The starting design is a nanobody that sits against a fibronectin type-III domain of human usherin, using its framework as well as its three CDR loops.

Target sequence: PPEGLSPPVISYVSMNPQKLLISWIPPEQSNGIIQSYRLQRNEMLYPFSFDPVTFNYTDEELLPFSTYSYALQACTSGGCSTSKPTSITTLEAAPS

Starting nanobody: QVQLQESGGGLVQPGGSLRLSCAASGFTGDPLMDSWVRQAPGEGREWVSSIRWSDGSTYYADSVKGRFTIARDNVKNTLYLLMDSLKSDDTAVYYCARIYRYDDSALLSWGQGTQVTVSS

This is the structural model for those sequences.
Amino acid sequence: PPEGLSPPVISYVSMNPQKLLISWIPPEQSNGIIQSYRLQRNEMLYPFSFDPVTFNYTDEELLPFSTYSYALQACTSGGCSTSKPTSITTLEAAPS
Amino acid sequence: QVQLQESGGGLVQPGGSLRLSCAASGFTGDPLMDSWVRQAPGEGREWVSSIRWSDGSTYYADSVKGRFTIARDNVKNTLYLLMDSLKSDDTAVYYCARIYRYDDSALLSWGQGTQVTVSS
């Protein structure tokens, strides 16, 4: 499995309280051919994966003023490794 | 949208060197990450190397570490892959790819590829 996998970096998107940009970097040691990346949100693994040249994902339809935790998984044929998580709180929405 | 064009591929003997170039043109947005990927005949795509735009950090697959160097020229808006100590296993079509921010989104664009052939 890959080694030295950094937590993803999370950014706000155009001051939108329901979107987050999740960015990541390759592992320090691939230990094989990287086949995919996957994301966990609040310890739940997304059902889809990203090819090995995708390093960003825009998460959408999130709740405003809510805390989300993201971790990255990188996989080879020899197995997967998971980073430590990064947390962020979405922006507040205007009252309605 | 960004357009990417690779060049510099060719036929080389084992142990040889090549420099690949990837020229970017058109609307480039805010670039985030540039990468090289290769695909050998009948195989899937293999990530080779990346460079992060924000701080210039470089990343390499273990198979090329110590032999390949990724670099960029911000003035020419060009990405390079310097390949040394080439092996037959390096034979592939090499593509460059760019992730960039446009409006609310991160987008991925690909080049058309350049062939590298390492044969004895």
């Amino acid at each position: 499995p890959p080694e030295g996998l950094s937590p993803p970096v999370i950014s706000y998107v155009s001051m939108n309280p329901q979107k987050l940009l999740i960015s990541w970097i390759p592992p320090e040691q691939s230990n094989g051919i990287i086949q995919s990346y996957r994301l966990q949100r609040n310890e739940m693994l997304y059902p889809f994966s990203f090819d090995p040249v995708t390093f960003n994902y825009t998460d959408e339809e999130l709740l405003p003023f809510s805390t989300y935790s993201y971790a990255l998984q990188a996989c080879t044929s020899g197995g997967c490794s998971t980073s430590k998580p990064t947390s962020i709180t979405t922006l507040e929405a205007a009252p309605s | 949208q960004v357009q990417l064009q690779e060049s510099g591929g060719g036929l080389v003997q084992p142990g040889g060197s090549l420099r690949l170039s990837c020229a970017a043109s058109g609307f480039t947005g805010d670039p985030l990450m540039d990468s090289w990927v290769r695909q050998a005949p009948g195989e899937g795509r293999e990530w080779v190397s990346s460079i992060r735009w924000s701080d210039g950090s470089t990343y390499y697959a273990d198979s090329v570490k110590g032999r390949f160097t990724i670099a960029r020229d911000n003035v020419k808006n060009t990405l390079y892959l310097l390949m040394d100590s080439l092996k037959s296993d390096d034979t592939a079509v090499y593509y460059c790819a760019r992730i960039y921010r446009y409006d609310d989104s991160a987008l991925l664009s690909w080049g058309q590829g350049t062939q590298v052939t390492v044969s004895s």

Residues are numbered sequentially along each chain, not by an antibody scheme. The binder's framework residues Val37, Trp47 and Trp110 gather around target Val53, while its Asp62 hydrogen-bonds to target Ser30 and Asn31. From the binder's loops, Met33 rests on target Phe55, Tyr59 on target Ile25 and Pro26, and Ile99 on target Thr54 through Asn56, while Asp104 reaches target Ser14 and Lys19. All structures and effects on binding here are computed estimates, and none has been tested by experiment.

Suppose someone changes binder aspartate 104 to leucine. The aspartate touches target Val13, hydrogen-bonds to Ser14 and forms a salt bridge with Lys19. Would that be an upgrade for predicted binding?

No, a downgrade. The model cannot place this design reliably, plausibly because leucine supplies neither the hydrogen bond nor the negative charge. The starting design remains the incumbent, the best so far.

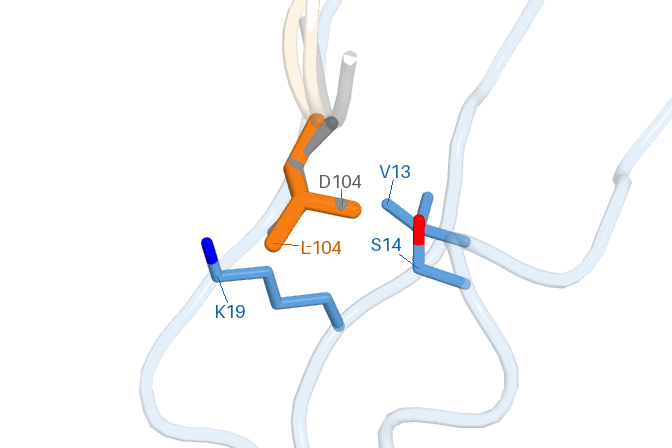
Aspartate 104 to leucine is overlaid on the earlier pose, with the old side chain gray, the new one orange, and target Val13, Ser14 and Lys19 blue. In every panel, a dashed line is a polar contact in that particular model; the text follows the consensus of the predictions, so the two can differ.

Binder Leu32, in CDR1, only grazes target Asn56. Does changing leucine 32 to aspartate sacrifice binding strength?

No, predicted strength improves. Asp32 hydrogen-bonds to target Asn56, and binder Arg52 gains a hydrogen bond to the backbone of target Trp24, although binder Trp47 loses contact with target Pro52. The new polar contacts probably outweigh that loss. This design becomes the incumbent.

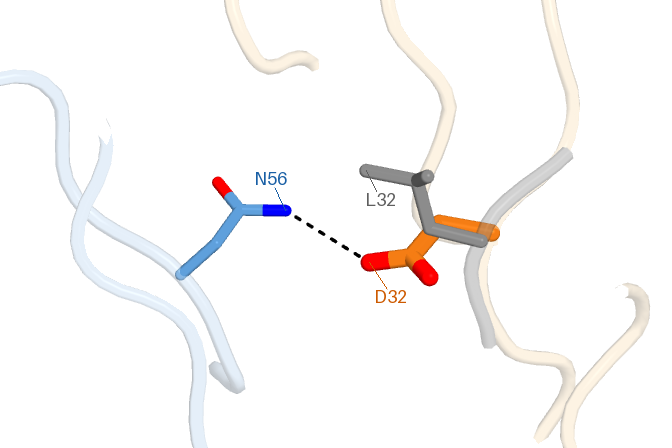
Leucine 32 to aspartate is shown beside target Asn56.

In the incumbent's CDR3, Ile99 lies against target Thr54 and Phe55. How would changing isoleucine 99 to tyrosine affect engagement with the target?

It weakens modeled engagement. Tyr99 meets target Asn56 instead, suggesting that the long aromatic side chain cannot settle where the compact isoleucine fits. Ile99 stays.

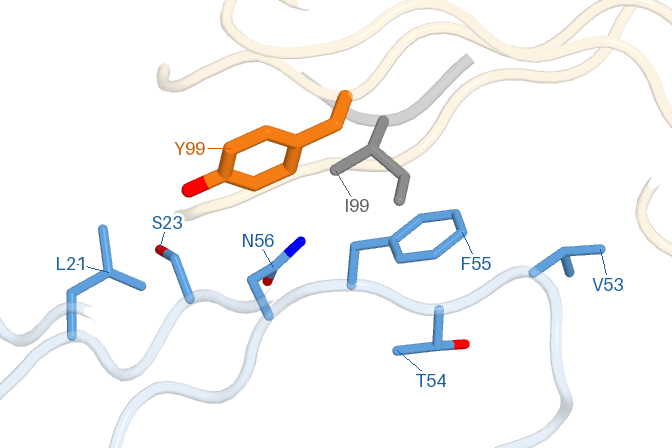
Isoleucine 99 to tyrosine is shown with target Leu21, Ser23 and Val53 through Asn56.

Binder Arg52, in CDR2, hydrogen-bonds to the backbone of target Trp24. Is predicted binding lower or higher after changing arginine 52 to valine?

Lower. Val52 only brushes target Ile25, and binder Ile99 loses contact with target Thr54. Valine is short and has no side-chain hydrogen-bond donor, which likely explains the cost. The arginine is kept.

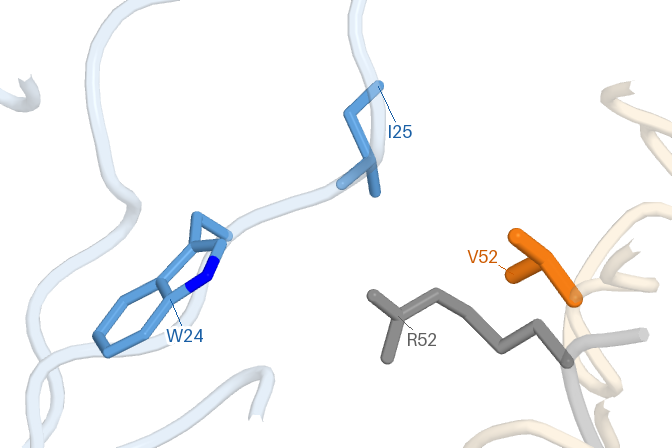
Arginine 52 to valine is shown near target Trp24 and Ile25.

Suppose binder arginine 101, which leans from CDR3 onto target Leu21, becomes lysine. Would that be an upgrade?

No, the prediction is a downgrade, and the incumbent stands. Lys101 keeps the positive charge but hardly reaches the target leucine, so covering that nonpolar side chain may matter more here than charge does.

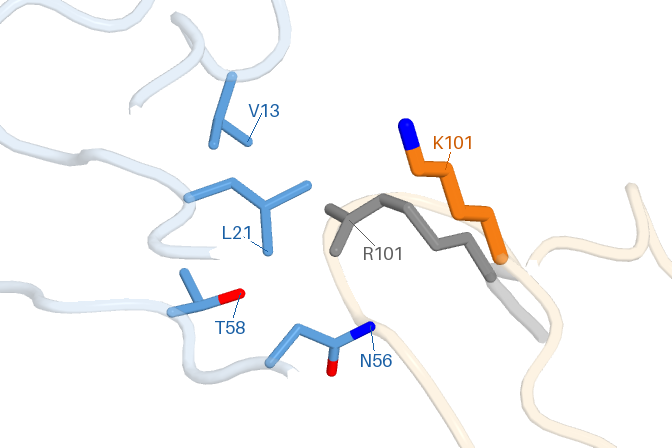
Arginine 101 to lysine is shown among target Val13, Leu21, Asn56 and Thr58.

Binder Asp32 hydrogen-bonds to target Asn56, while Ser105 in CDR3 has no lasting contact. Does changing aspartate 32 back to leucine, together with serine 105 to tyrosine, sacrifice binding strength?

No, computed strength improves, and this design becomes the incumbent. Tyr105 hydrogen-bonds to target Lys19 and Glu60 and lies against Thr58 and Glu60. Binder Asp104 gains packing against target Lys19, and binder Ala106 against target Asn56, while the hydrogen bonds from binder positions 32 and 52 disappear. The design now differs from the start only at position 105, so the tyrosine accounts for its advantage over the start, probably by reaching a surface that serine cannot.

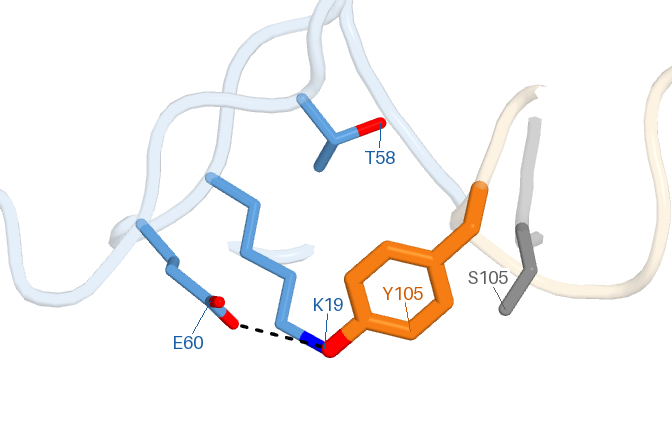
Serine 105 to tyrosine is shown with target Lys19, Thr58 and Glu60.

Binder Tyr105 now spans target Lys19, Thr58 and Glu60. How would changing tyrosine 105 to arginine affect engagement?

It greatly weakens predicted engagement. Arg105 finds no stable partner, and binder Asp104 loses its packing against target Lys19 and a backbone hydrogen bond to target Thr58. Arginine could in principle pair with target Glu60, but the nearby Lys19 may repel it. Tyr105 stays.

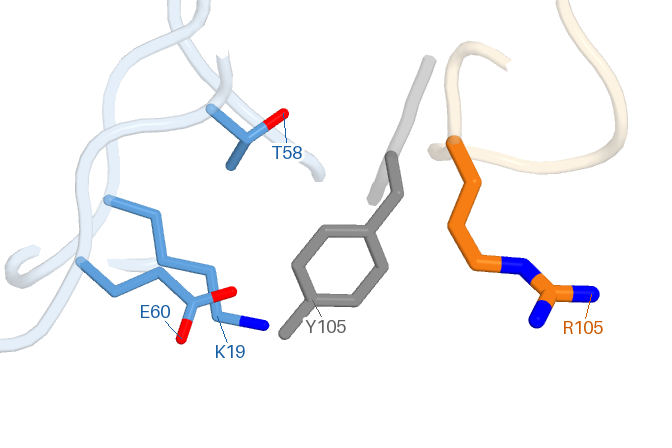
Tyrosine 105 to arginine is shown with target Lys19, Thr58 and Glu60.

Binder Ile99 contacts target Thr54 and Phe55, and binder Ala106 contacts target Asn56. Is binding lower or higher after changing isoleucine 99 to tyrosine and alanine 106 to histidine?

Much lower, by prediction, and neither change is kept. No dependable pose emerges. Two larger side chains may crowd this stretch of the target, but Tyr99 is already unfavorable in an earlier design, and the histidine's share is unknown.

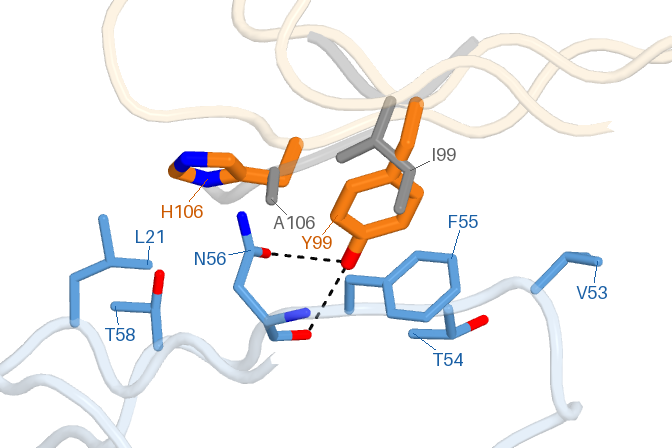
Isoleucine 99 to tyrosine and alanine 106 to histidine are shown with target Leu21, Val53 through Asn56, and Thr58.

Suppose binder tyrosine 59, which covers target Ile25 and Pro26 from CDR2, becomes methionine. Would that be an upgrade?

No, it is a large predicted downgrade, with the binder's placement left uncertain. Aromatic rings often stack well against proline, and a flexible methionine may be a poor substitute for that flat face. The incumbent stands.

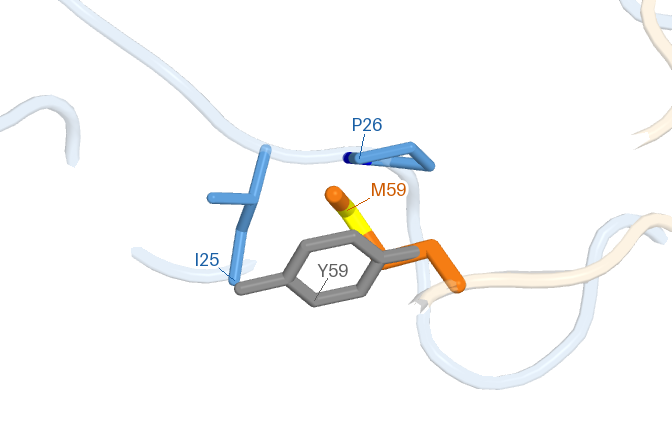
Tyrosine 59 to methionine is overlaid on the earlier pose beside target Ile25 and Pro26.

Binder Met33, in CDR1, rests on target Phe55. Does changing methionine 33 to leucine sacrifice binding strength?

Yes, a great deal of predicted strength is sacrificed, so Met33 stays. There is no trustworthy pose whose contacts could explain why. Both residues are hydrophobic, but unbranched methionine may mold itself to the phenyl ring in a way that leucine cannot.

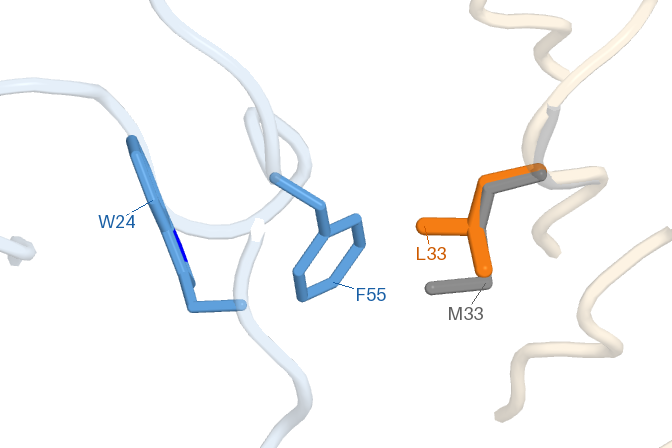
Methionine 33 to leucine is overlaid on the earlier pose near target Trp24 and Phe55.

How would changing binder tyrosine 105 to lysine affect engagement, given the tyrosine's contacts with target Lys19, Thr58 and Glu60?

It sharply weakens modeled engagement, and the change is dropped. Like arginine, lysine makes no lasting contact here. A flexible, positively charged chain seems unable to replace a ring that offers both a packing surface and a neutral hydroxyl.

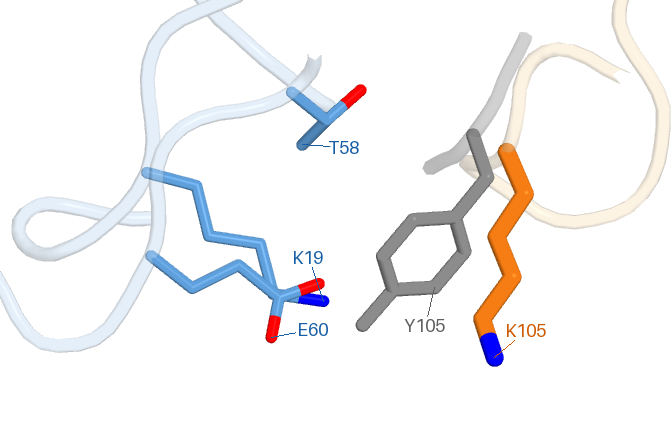
Tyrosine 105 to lysine is shown with target Lys19, Thr58 and Glu60.

Binder Tyr59 covers target Ile25 and Pro26, while binder Asp104 engages target Val13, Ser14, Lys19 and, through its backbone, Thr58. Is predicted binding lower or higher after changing tyrosine 59 to lysine and aspartate 104 to leucine?

Far lower, and the model settles on no clear arrangement. Losing the ring and losing the carboxylate are each costly in other designs, so both may contribute, though their shares cannot be separated. Neither change carries forward.

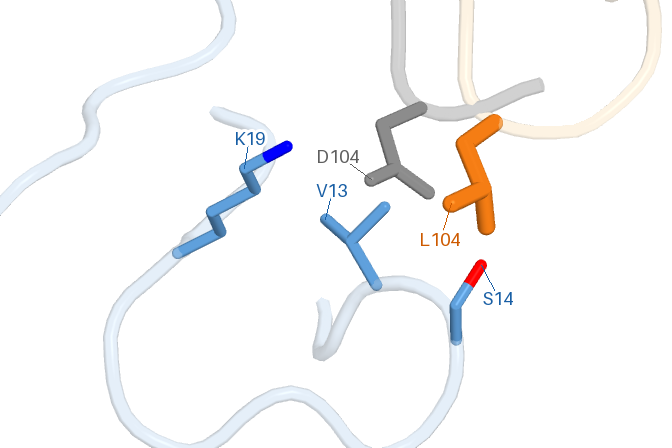
Aspartate 104 to leucine is overlaid on the earlier pose with target Val13, Ser14 and Lys19.

Suppose someone changes binder isoleucine 99 to valine and tyrosine 105 to histidine. The isoleucine touches target Thr54 and Phe55, and the tyrosine target Lys19, Thr58 and Glu60. Would that be an upgrade?

No, it is a steep computed downgrade. Val99 contacts target Asn56 instead, and His105 keeps only the hydrogen bond and packing with target Glu60. Binder Leu32, Ser35 and Ser50 gain contacts with target Asn56, Val53 and Phe55, respectively, without making up the difference. Either smaller side chain may lack the necessary reach. The incumbent stands.

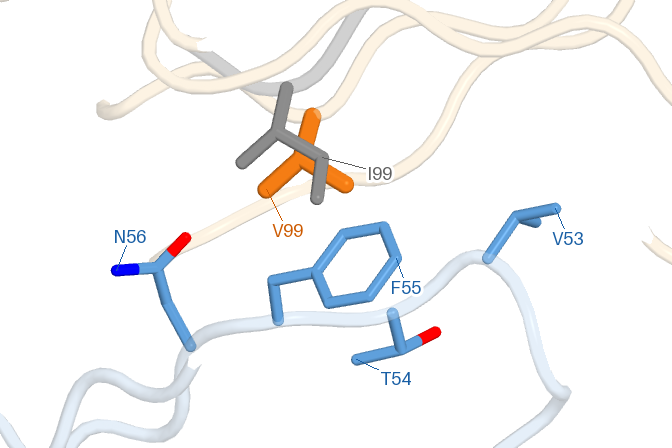
Isoleucine 99 to valine is shown with target Val53, Thr54, Phe55 and Asn56.

Binder Asp104 sits against target Val13, bonding to Ser14, Lys19 and Thr58. Does changing aspartate 104 to tyrosine sacrifice binding strength?

Yes, predicted strength falls heavily, and the pose becomes unreliable. Tyrosine can form hydrogen bonds, but it is bulky and uncharged, so it probably cannot replace a small carboxylate paired with lysine. Asp104 stays.

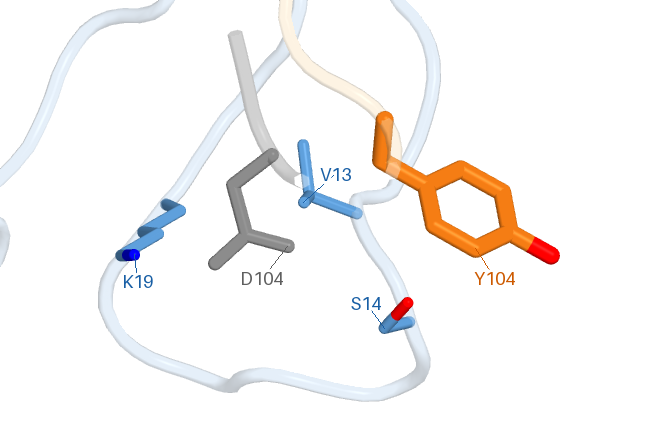
Aspartate 104 to tyrosine is shown with target Val13, Ser14 and Lys19.

Binder Tyr59 lies on target Ile25 and Pro26, while binder Arg101 now only skims target Tyr12, Val13, Ser14 and Leu21. How would changing tyrosine 59 to tryptophan and arginine 101 to histidine affect engagement?

It leaves predicted engagement about the same. Trp59 covers the same two target residues, and His101 lightly touches target Leu21. This fits a preference for an aromatic face at binder position 59, although the two changes could be offsetting each other. The incumbent is retained.

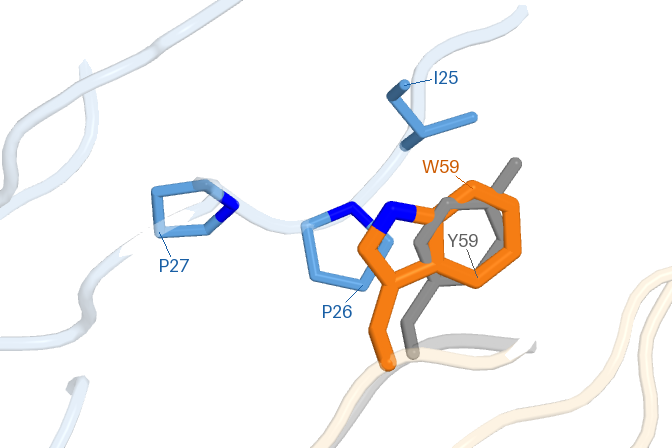
Tyrosine 59 to tryptophan is shown beside target Ile25, Pro26 and Pro27.

Is modeled binding lower or higher after changing binder aspartate 104, the partner of target Val13, Ser14, Lys19 and Thr58, to methionine?

Much lower, with no convincing placement, so the change is discarded. Flexible methionine joins leucine and tyrosine in faring poorly, which suggests that the missing salt bridge and side-chain hydrogen bond are the common problem.

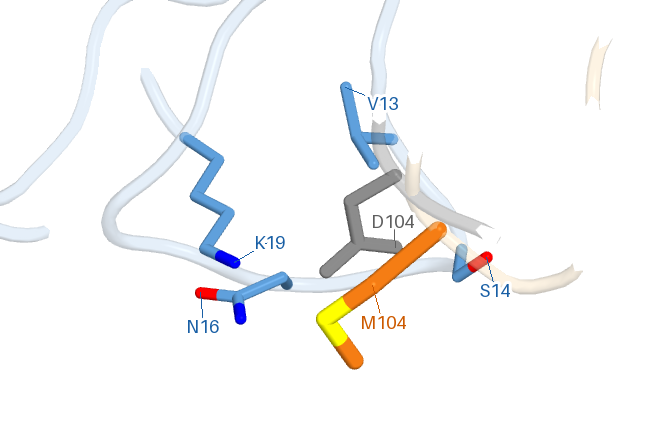
Aspartate 104 to methionine is shown with target Val13, Ser14, Asn16 and Lys19.

Suppose binder arginine 101, with its glancing contacts to target Tyr12, Val13, Ser14 and Leu21, becomes leucine. Would that be an upgrade?

Yes, a predicted upgrade, and this design becomes the incumbent. Leu101 nestles against target Leu21, a hydrophobic match that probably helps seat the loop. Binder Ala106 gains a backbone hydrogen bond to target Thr58, and binder Leu32 and Trp47 gain packing against target Asn56 and Pro52, respectively. Binder Asp104 loses its packing against target Lys19 but keeps the salt bridge.

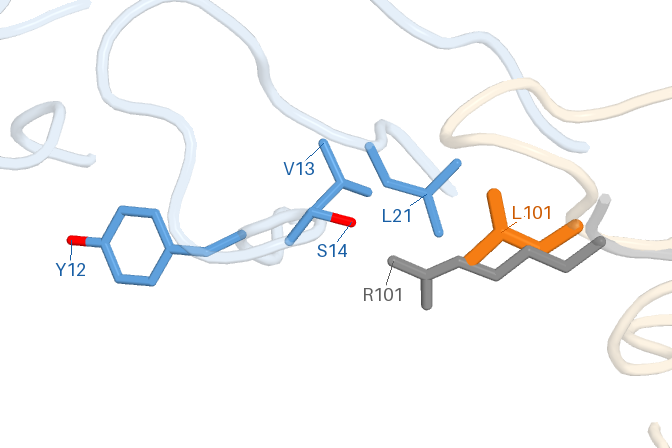
Arginine 101 to leucine is shown among target Tyr12, Val13, Ser14 and Leu21.

Binder Asp30, in CDR1, has no persistent contact with the target. Does changing aspartate 30 to serine sacrifice binding strength?

No, predicted strength is essentially preserved. Ser30 finds no partner either, so this position probably contributes little to the interface. The incumbent keeps its aspartate.

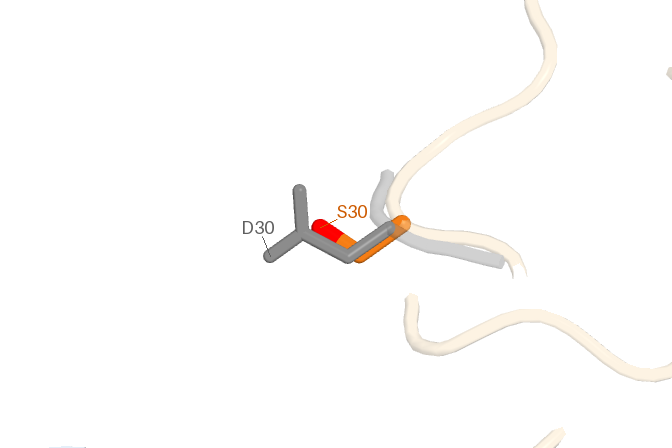
Aspartate 30 to serine is shown with no target residue close enough to draw.

Binder Ile99 now touches target Thr54, Phe55 and Asn56. Is predicted binding lower or higher after changing isoleucine 99 to leucine?

Neither; it is essentially the same. Leu99 touches the same residues. Binder Ser50 gains contact with target Phe55, while binder Trp47 loses target Pro52 and Phe55, and binder Ala106 loses its backbone bond to target Thr58. An aliphatic side chain of equal size apparently serves about as well, and Ile99 stays.

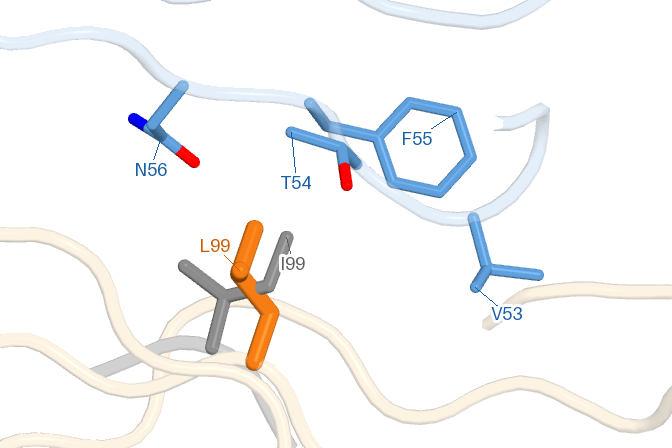
Isoleucine 99 to leucine is shown with target Val53, Thr54, Phe55 and Asn56.

The best design overall therefore carries two changes from the start, arginine 101 to leucine and serine 105 to tyrosine. Its predicted binding is far better than that of the starting design, though its interface is modeled with only moderate confidence.

Final nanobody: QVQLQESGGGLVQPGGSLRLSCAASGFTGDPLMDSWVRQAPGEGREWVSSIRWSDGSTYYADSVKGRFTIARDNVKNTLYLLMDSLKSDDTAVYYCARIYLYDDYALLSWGQGTQVTVSS

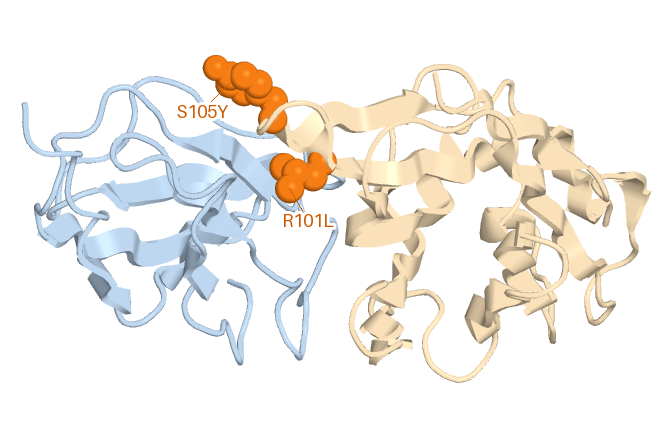
The whole final complex is shown with the target pale blue, the binder pale orange, and the side chains that differ from the start as orange spheres.

Against this target, the predictions favor a CDR3 that matches each patch in turn: aspartate at 104 for target Ser14 and Lys19, tyrosine at 105 for target Lys19, Thr58 and Glu60, leucine at 101 for target Leu21, and isoleucine or leucine at 99 for target Thr54 through Asn56. In the other loops they favor methionine at 33 against target Phe55 and an aromatic ring at 59 over target Ile25 and Pro26. The binder's framework adds hydrophobic contacts through Val37, Trp47 and Trp110 and polar ones through Arg45, Asp62 and Lys65, though no design tests these positions.

The predictions argue against larger, uncharged residues at binder position 104, arginine or lysine at 105, lysine at 101, tyrosine at 99, methionine at 59, valine at 52 and even the seemingly conservative leucine at 33. They favor keeping the established contacts and giving loosely engaged positions a side chain that reaches, and chemically suits, the target surface beside them.